# Antibody mutations against a Microbacterium DUF2017 family protein

The target was a DUF2017 family protein from Microbacterium: MELAEGEADYLTELLEQYRELVVSAPHHDPAVARLSPDAYPDDAEASAEFRRLTSDEVSERRFADLDVVLDLLRSRPSTASPGTPVTLRLDPVGQSAWLRALAGLRLVLATRIGIDDENPEAPGDPRYDVYEWLGYRQEMLLRSLEA

The starting antibody Fv, with heavy and light chains each numbered sequentially, was: VH: EVQLVQSGAEVKKPGASVKVSCKASGYTLELYPYYWVRQAPGQGLEWIGEIFPILDTLNFNEKFKSRATLTVDTSTSTAYLELSSLRSEDTAVYYCARRGYPDYWGQGTLVTVSS VL: DIQMTQSPSSLSASVGDRVTITCKASQNIYGFLAWFQQKPGKAPKGLIYSSSSLQSGVPSRFSGSGSGTDFTLTISSLQPEDFATYYCQQRRNNPRTFGQGTKVEIK

This is the structural model for those sequences.
């Protein structure tokens, strides 16, 4: 995965803040709630029971993925040459962690922007450009797995 | 061109509050973290906290967390720092800055706290 | 909190001198370090981000190096406009922390 140095720094900031949000956010935050959607949309009691039974495991996986991704970004050496791309070499664990981390980050961002089935786009919102850019990075990573 | 323009100097009494504004030029406020730094006379830089509008997240230096409020108004492209329960040691120049690549800084706002 | 220690606290130099300022982090911050220049009565100005990346419009006589815990800002040939106070800041962890500053004075 290749990134411009400014892109790598910005992505690091987004993922750091996403991790902090997941660690500290109350269930009343709509973005946090959206990360754990109702398993049974027509049955609130069954959905709450599903979340109760699975919440620790889902949280542990999310933190493990973010730790893998952030460790890769944080441990990269500084370049001596301006404009040199940042190259991240991903093993299968890293590839999966990145895909899930980007998906979660995009879902939080979609919630903040107001993207849903009824409002699938937000042209003119600068945050939507970031949402689309993350989608491009996710798509490129998915395509690299199919080769 | 990105510019950060801060509100004018303030003179306050101990126990009062101050609200410093930081107007960003253009419509980029939402994309980057905005942080606040203060500098007491003859002293170094002290980071107060930051707000990251795109994720609606806040981070504070614990020293200020109980007294500082960071907000943004995206309709006016303005970030705000409000500091309450002012003391004489809060006398400083307060800067807003946008973290980015590159960083941009406001011109500073002198807040003087005296009887 | 990550402590940032700059050396020296002040220095005197002549125009044309090579100036070196160091910054040491209390724990590994990888390359997440920025350098700022501040002149009296003015806001800080960004010089270096990500340890070694020069910000746009900054003269090429400025350079940054280092990773991990030990970082260096170098001015290859000091100019009259470079007499200022210089700060490092770590951007790895919250709270973001600054070094105490290094004042570069005319000799």
């Amino acid at each position: 995965m290749e990134l411009a140095e400014g892109e790598a720094d910005y992505l690091t900031e987004l993922l750091e803040q996403y991790r902090e949000l997941v660690v500290s956010a109350p269930h009343h935050d709509p973005a946090v709630a959206r990360l754990s959607p109702d398993a049974y949309p027509d049955d609130a009691e069954a959905s709450a029971e599903f979340r109760r039974l699975t919440s620790d495991e889902v949280s542990e996986r999310r933190f493990a993925d973010l730790d893998v991704v952030l460790d890769l970004l944080r441990s990269r050496p500084s370049t001596a040459s301006p404009g040199t791309p940042v190259t991240l070499r991903l093993d299968p664990v890293g590839q999966s962690a990145w895909l899930r981390a980007l998906a979660g980050l995009r879902l939080v961002l979609a919630t903040r922007i107001g993207i849903d089935d009824e409002n699938p786009e937000a042209p003119g919102d600068p945050r939507y450009d970031v949402y689309e850019w993350l989608g491009y990075r996710q798509e490129m990573l998915l395509r690299s797995l199919e080769a | 061109e990105v510019q950060l323009v801060q509100s004018g100097a303030e003179v306050k009494k101990p126990g009062a509050s101050v609200k410093v504004s930081c107007k960003a030029s253009g419509y980029t406020l939402e994309l980057y973290p905005y942080y606040w730094v203060r500098q007491a006379p003859g002293q170094g830089l002290e980071w107060i906290g930051e707000i990251f509008p795109i994720l609606d997240t806040l981070n504070f230096n614990e020293k200020f967390k109980s007294r500082a409020t960071l907000t943004v108004d995206t309709s006016t492209s303005t970030a705000y720092l409000e500091l309450s329960s002012l003391r004489s040691e809060d006398t400083a120049v307060y800067y807003c800055a946008r973290r980015g690549y590159p960083d941009y800084w406001g011109q500073g706002t002198l807040v003087t706290v005296s009887s | 909190d990550i402590q940032m220690t700059q050396s020296p606290s002040s220095l005197s130099a002549s125009v044309g001198d090579r100036v070196t300022i160091t910054c040491k982090a209390s724990q590994n911050i990888y390359g997440f370090l920025a350098w700022f220049q501040q002149k009296p009565g003015k806001a800080p100005k960004g010089l270096i981000y990500s340890s070694s990346s020069l910000q746009s419009g900054v003269p090429s006589r400025f350079s940054g190096s280092g990773s991990g815990t030990d970082f260096t800002l170098t001015i290859s040939s000091l100019q009259p406009e470079d007499f200022a106070t210089y700060y490092c800041q770590q951007r790895r962890n919250n709270p973001r922390t600054f070094g105490q500053g290094t004042k570069v004075e005319i000799k």

All structures and outcomes described here were predicted by computation, and none was measured.

## Trial 1: heavy D56S

Heavy Asp56, in CDR-H2, rested against target Arg112 and was changed to serine. Predicted affinity stayed about the same, so the starting design remained the current lead. Serine kept the contact, suggesting that it did not depend on a negative charge.

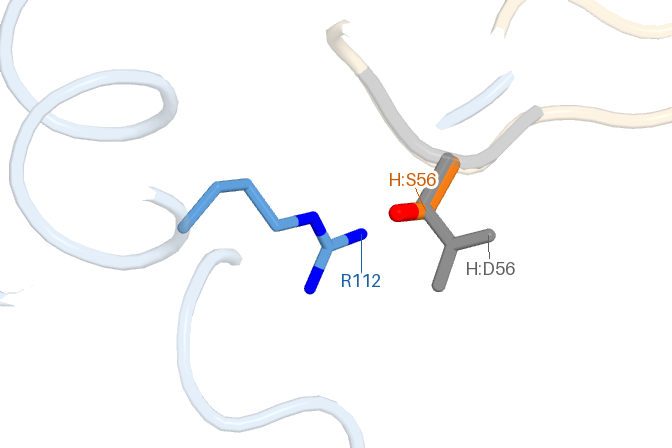
Heavy D56S beside target Arg112, with the old side chain in gray, the new one in orange and the target residue in blue. Throughout, dashed lines are the polar contacts of just the one model drawn; the discussion ignores those that don't recur across predictions.

## Trial 2: light R92L

Light Arg92, in CDR-L3, lay against target Arg74, bringing like charges together. Replacing it with leucine left predicted affinity essentially unchanged, and the mutation was dropped. Leucine made no lasting contact with the target, so any relief from repulsion may have been offset by lost packing.

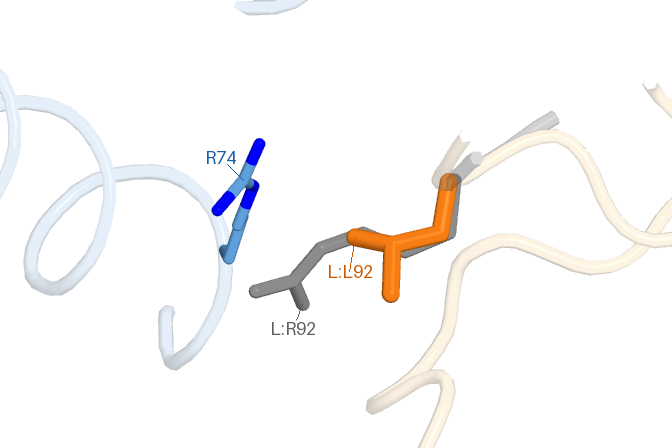
Light R92L with target Arg74.

## Trial 3: heavy E30A

Alanine replaced heavy Glu30, a CDR-H1 residue that only grazed target Arg127. Predicted affinity increased, and this design became the current lead. Alanine grazed the same arginine, so the contacts did not explain the gain. Possibly the glutamate had paid a cost for being partly shielded from water without forming a salt bridge.

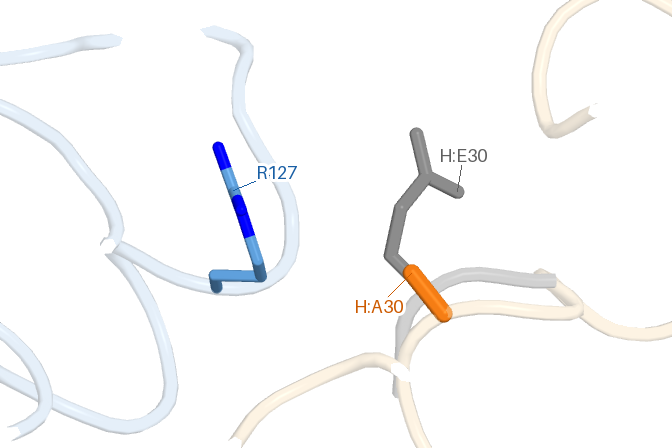
Heavy E30A with target Arg127.

## Trial 4: light R92K

Light Arg92, which touched target Arg74 and now also lay near target Arg19, was changed to lysine. The mutation was predicted to weaken binding greatly and was discarded. The antibody could no longer be placed on the target with confidence. Because lysine preserved the charge and leucine had been tolerated here, simple side-chain chemistry did not account for the loss.

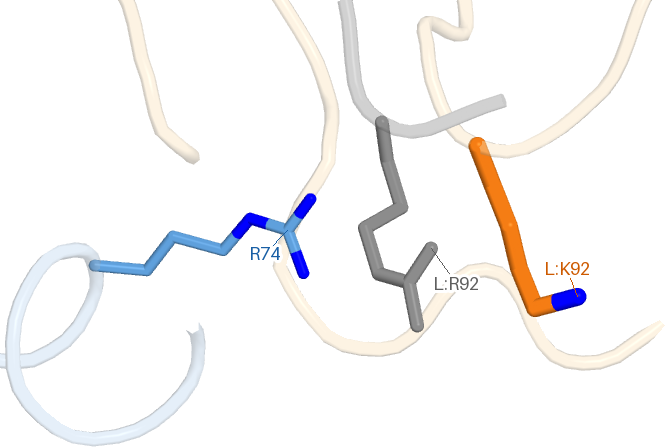
Light R92K with target Arg74.

## Trial 5: heavy Y101K

In CDR-H3, heavy Tyr101 leaned on target Asp9. With lysine in its place, predicted affinity was higher, and the mutation was carried forward. Lysine kept that packing and added a salt bridge to the aspartate, although it also came near target Arg76. Pairing with the carboxylate probably outweighed the nearby like charge.

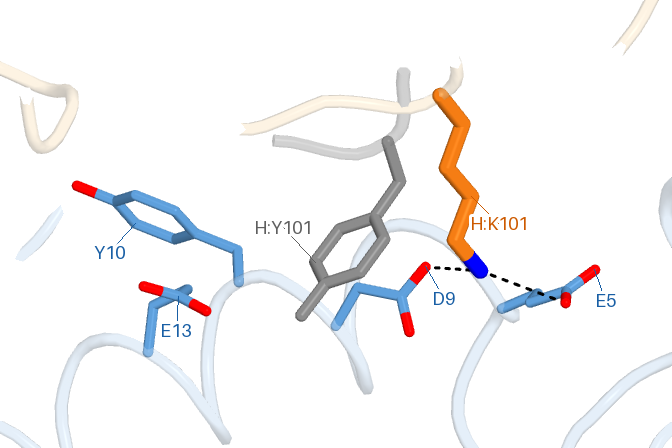
Heavy Y101K with target Glu5, Asp9, Tyr10 and Glu13.

## Trial 6: heavy I54L

Heavy Ile54, in CDR-H2, nestled among target Leu109, Arg127 and Val130. Exchanging it for leucine had little effect on predicted affinity, and isoleucine stayed.

Leucine touched target Leu109 and Arg127 but not Val130. Elsewhere, light Arg92 gained a salt bridge to target Asp67, and heavy Phe52 lost contact with target Glu13. This largely nonpolar site seemed to accept another aliphatic side chain of equal size.

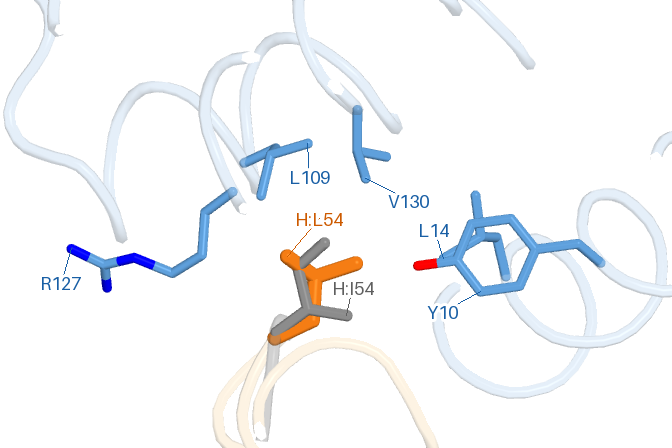
Heavy I54L with target Tyr10, Leu14, Leu109, Arg127 and Val130.

## Trial 7: heavy I54W

The same heavy Ile54, still against target Leu109, Arg127 and Val130, was changed to tryptophan. Predicted affinity decreased sharply, and the current lead was retained. No reliable arrangement of the complex emerged. Taken with the leucine result, this suggested a site with room for a medium side chain but not a bulky double ring.

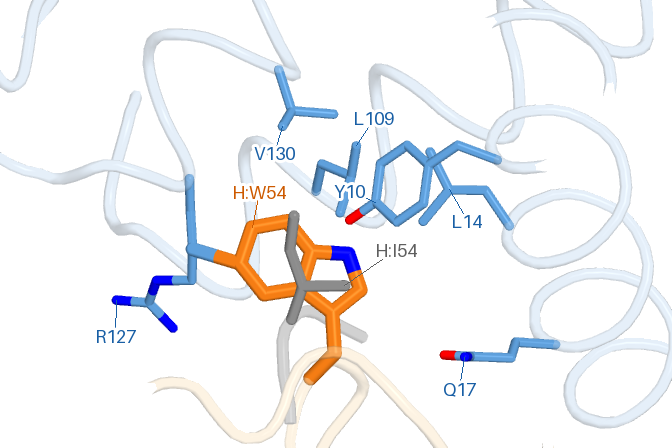
Heavy I54W with target Tyr10, Leu14, Gln17, Leu109, Arg127 and Val130.

## Trial 8: heavy P33D

Aspartate replaced heavy Pro33, which sat in CDR-H1 against target Glu13. The mutation was expected neither to enhance nor to reduce affinity appreciably, and it was not kept.

Aspartate formed a hydrogen bond to target Gln17, while heavy Asn59 lost its own bond to that residue. Contacts also appeared between the heavy Pro53 backbone and target Arg127, heavy Leu55 and target Tyr18, and light Asn94 and target Glu20. The interface apparently traded one set of interactions for another of similar value.

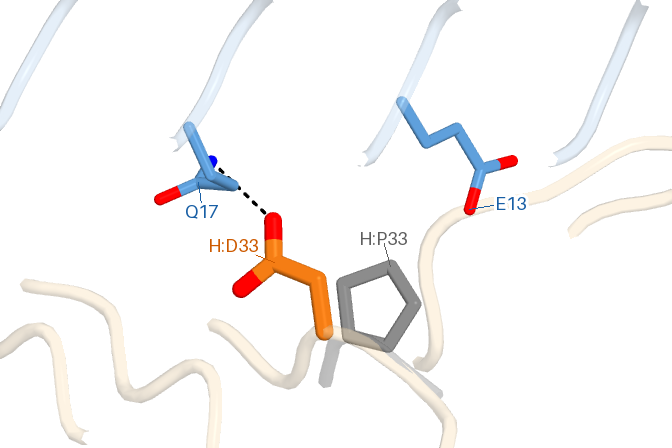
Heavy P33D with target Glu13 and Gln17.

## Trial 9: light S50R

Light Ser50, in CDR-L2, made a backbone hydrogen bond to target Ser78 and was mutated to arginine. Predicted affinity held roughly level, so serine remained. Arginine lost the bond and sat near the like charge of target Arg76. That neither change registered suggested a position of little importance to the interface.

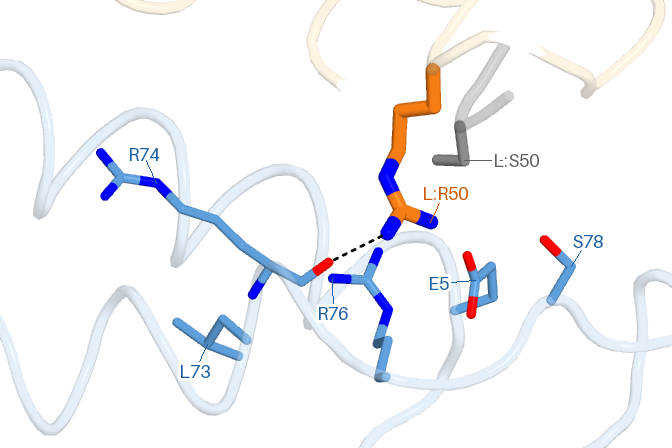
Light S50R with target Glu5, Leu73, Arg74, Arg76 and Ser78.

## Trial 10: heavy T57F/light F32R

This trial changed heavy Thr57 in CDR-H2 to phenylalanine and light Phe32 in CDR-L1 to arginine. The threonine had hydrogen-bonded to target Gln17, and light Phe32 had touched target Arg74. Together the mutations were predicted to strengthen binding, and both entered the current lead.

Heavy Phe57 lay across target Gln17, Glu20 and Leu21, while light Arg32 formed a salt bridge with target Glu16 despite the nearby target Arg74. The antibody also shifted. Heavy Ile54 and Asp56 gained backbone hydrogen bonds to target Arg127 and Arg112, respectively, and heavy Leu55 reached target Tyr18. Heavy Leu31 left target Pro126 and Arg127, and heavy Glu50 lost its bond to target Gln17.

A ring covering the helix surface, a new charge pair and the shift could each have helped, so neither mutation could be credited alone.

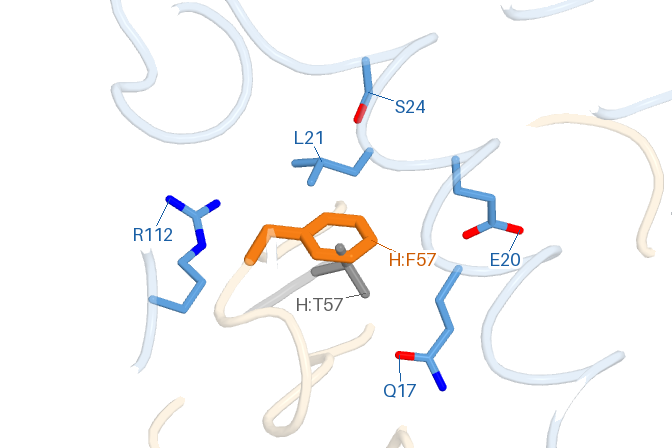
Heavy T57F with target Gln17, Glu20, Leu21, Ser24 and Arg112.

## Trial 11: heavy P53K/N59S

Within CDR-H2, heavy Pro53 became lysine and heavy Asn59 became serine. The proline had only brushed target Arg127, whereas the asparagine now hydrogen-bonded to target Glu20 and Ser24. Predicted affinity was far lower, and the pair was discarded.

Neither new residue held a steady contact. Heavy Ile54 and Asp56 lost their backbone bonds to the target, although heavy Glu50, Phe52 and Arg99 gained contacts with target Gln17, Leu14 and Glu13, respectively. Proline may have held the loop in shape, and serine may have been too short to reach, but the effects could not be separated.

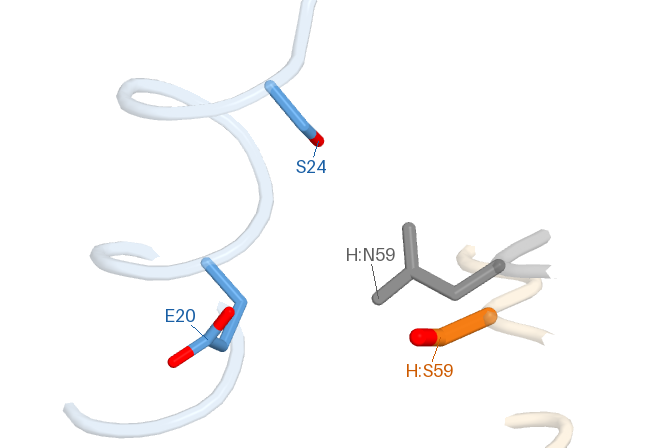
Heavy N59S with target Glu20 and Ser24.

## Trial 12: heavy A30Y

Heavy Ala30, by now in faint contact with target Pro126, was changed to tyrosine. This mutation was expected to enhance affinity and joined the current lead. Tyrosine packed against target Pro126 and Arg127 and hydrogen-bonded to the proline's backbone. Its ring and hydroxyl probably engaged a surface that glutamate and alanine had left almost unused.

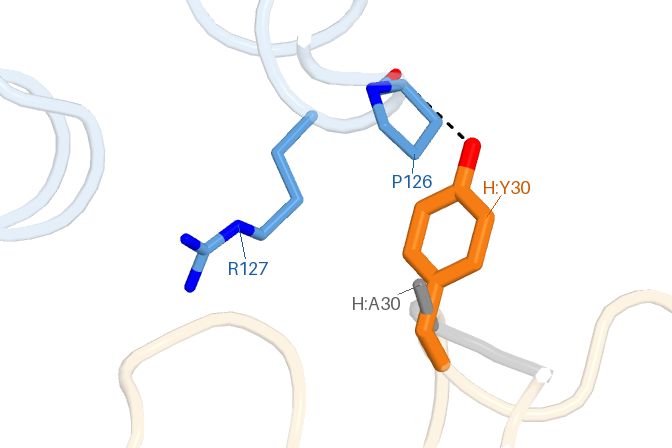
Heavy A30Y with target Pro126 and Arg127.

## Trial 13: light R32H

Histidine replaced light Arg32, which paired with target Glu16 but lay near target Arg19 and Arg74. There was no clear change in predicted affinity, and arginine was retained. Histidine made no persistent contact, so attraction and repulsion may have roughly cancelled for arginine. This hinted that the salt bridge had not driven the gain in trial 10.

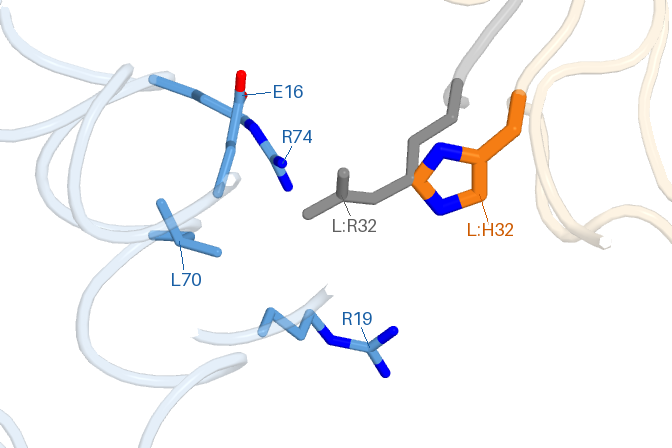
Light R32H with target Glu16, Arg19, Leu70 and Arg74.

## Trial 14: heavy D56N/light R96M

Heavy Asp56, which touched target Arg112 and bonded to it through the backbone, became asparagine. Light Arg96, a CDR-L3 residue salt-bridged to target Glu20, became methionine. Predicted affinity decreased steeply, and neither mutation was kept.

The modelled complex was too uncertain for contacts to be read. Since heavy position 56 had earlier tolerated neutral serine, removing the light-chain salt bridge was a plausible cause, though it was not tested alone.

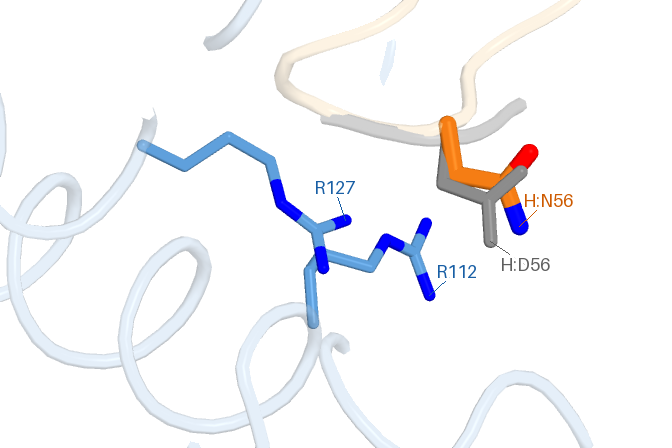
Heavy D56N with target Arg112 and Arg127.

## Trial 15: heavy D56W/N59T

Tryptophan replaced heavy Asp56 beside target Arg112, and threonine replaced heavy Asn59, the hydrogen-bond partner of target Glu20 and Ser24. The combination was expected to reduce affinity and was set aside.

Tryptophan preserved the packing and backbone bond with target Arg112, and heavy Leu55 gained contact with target Val108. Threonine touched target Glu20 but made neither hydrogen bond. Losing those bonds would fit trial 11 as well, although a cost from the bulky tryptophan could not be excluded.

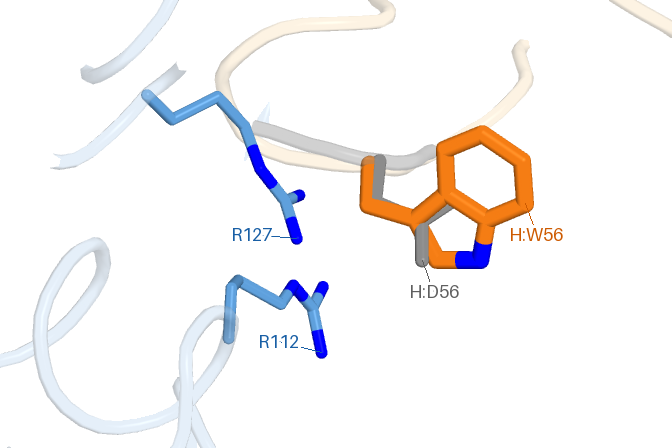
Heavy D56W with target Arg112 and Arg127.

## Trial 16: heavy D56E

Heavy Asp56, with its packing and backbone bond to target Arg112, was lengthened to glutamate. Predicted affinity was about equal to that of the current lead, which stayed in place. Glutamate kept those contacts and reached target Arg127 to form a salt bridge. The cost of desolvating and ordering a longer side chain may have absorbed the benefit.

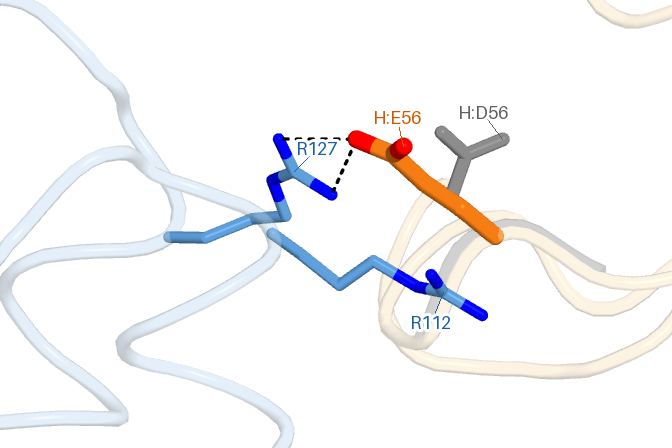
Heavy D56E with target Arg112 and Arg127.

## Trial 17: heavy I54L

Leucine again replaced heavy Ile54, which now touched target Leu14, Arg127 and Val130 and made a backbone bond to that arginine. The mutation was predicted to leave binding much as it was and was not adopted. Leucine kept these contacts and added target Leu109, while heavy Leu55 reached target Val108. As before, size seemed to matter more than branching.

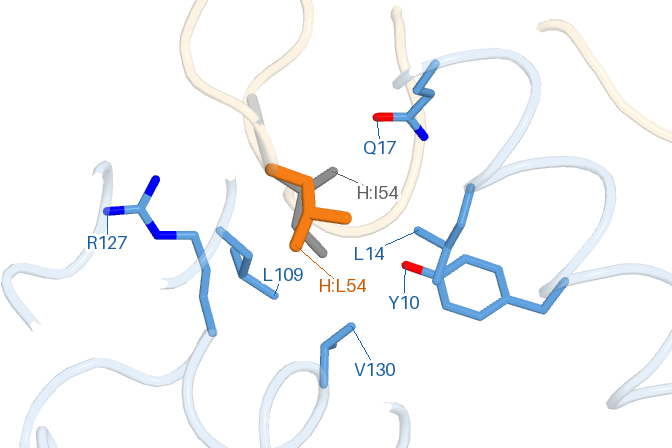
Heavy I54L with target Tyr10, Leu14, Gln17, Leu109, Arg127 and Val130.

## Heavy E30Y/T57F/Y101K with light F32R

The best design overall came from trial 12: VH: EVQLVQSGAEVKKPGASVKVSCKASGYTLYLYPYYWVRQAPGQGLEWIGEIFPILDFLNFNEKFKSRATLTVDTSTSTAYLELSSLRSEDTAVYYCARRGKPDYWGQGTLVTVSS VL: DIQMTQSPSSLSASVGDRVTITCKASQNIYGRLAWFQQKPGKAPKGLIYSSSSLQSGVPSRFSGSGSGTDFTLTISSLQPEDFATYYCQQRRNNPRTFGQGTKVEIK

Its predicted affinity was far higher than that of the starting antibody, and its interface was modelled with confidence.

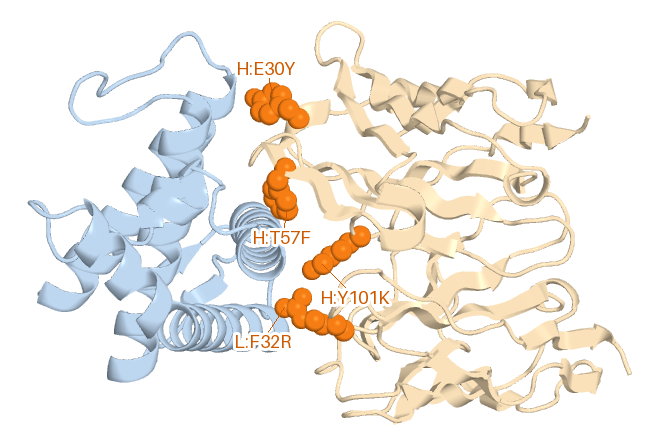
The whole final complex, with the target in pale blue, the binder in pale orange and the side chains that differ from the start as orange spheres.

## What this target wanted from a binder

The predictions favored an interface carried mainly by the heavy chain, with nonpolar CDR-H2 residues against the target's helices. Heavy position 54 suited isoleucine or leucine, near target Leu14, Arg127 and Val130. Heavy Leu55, never varied, covered target Tyr18, Leu105 and Leu109, while heavy Phe52 and Phe57 lay along the helix bearing target Gln17, Glu20 and Leu21. At heavy position 30, tyrosine against target Pro126 and Arg127 was favored over alanine, and alanine over glutamate.

Around this core, the favored design met the target's acidic helix with positive and polar side chains. Heavy Lys101 paired with target Asp9, heavy Arg99 with target Glu13, and light Arg96 with target Glu20, while heavy Asn59 bonded to target Glu20 and Ser24. Of these, only the lysine was supported by a single mutation. Salt bridges from heavy position 56 or light position 32 made little difference to predicted affinity.

The predictions argued against tryptophan at heavy position 54 and, for unclear reasons, lysine at light position 92. They also favored leaving heavy Pro53, heavy Asn59 and light Arg96 intact, although that evidence came only from paired mutations.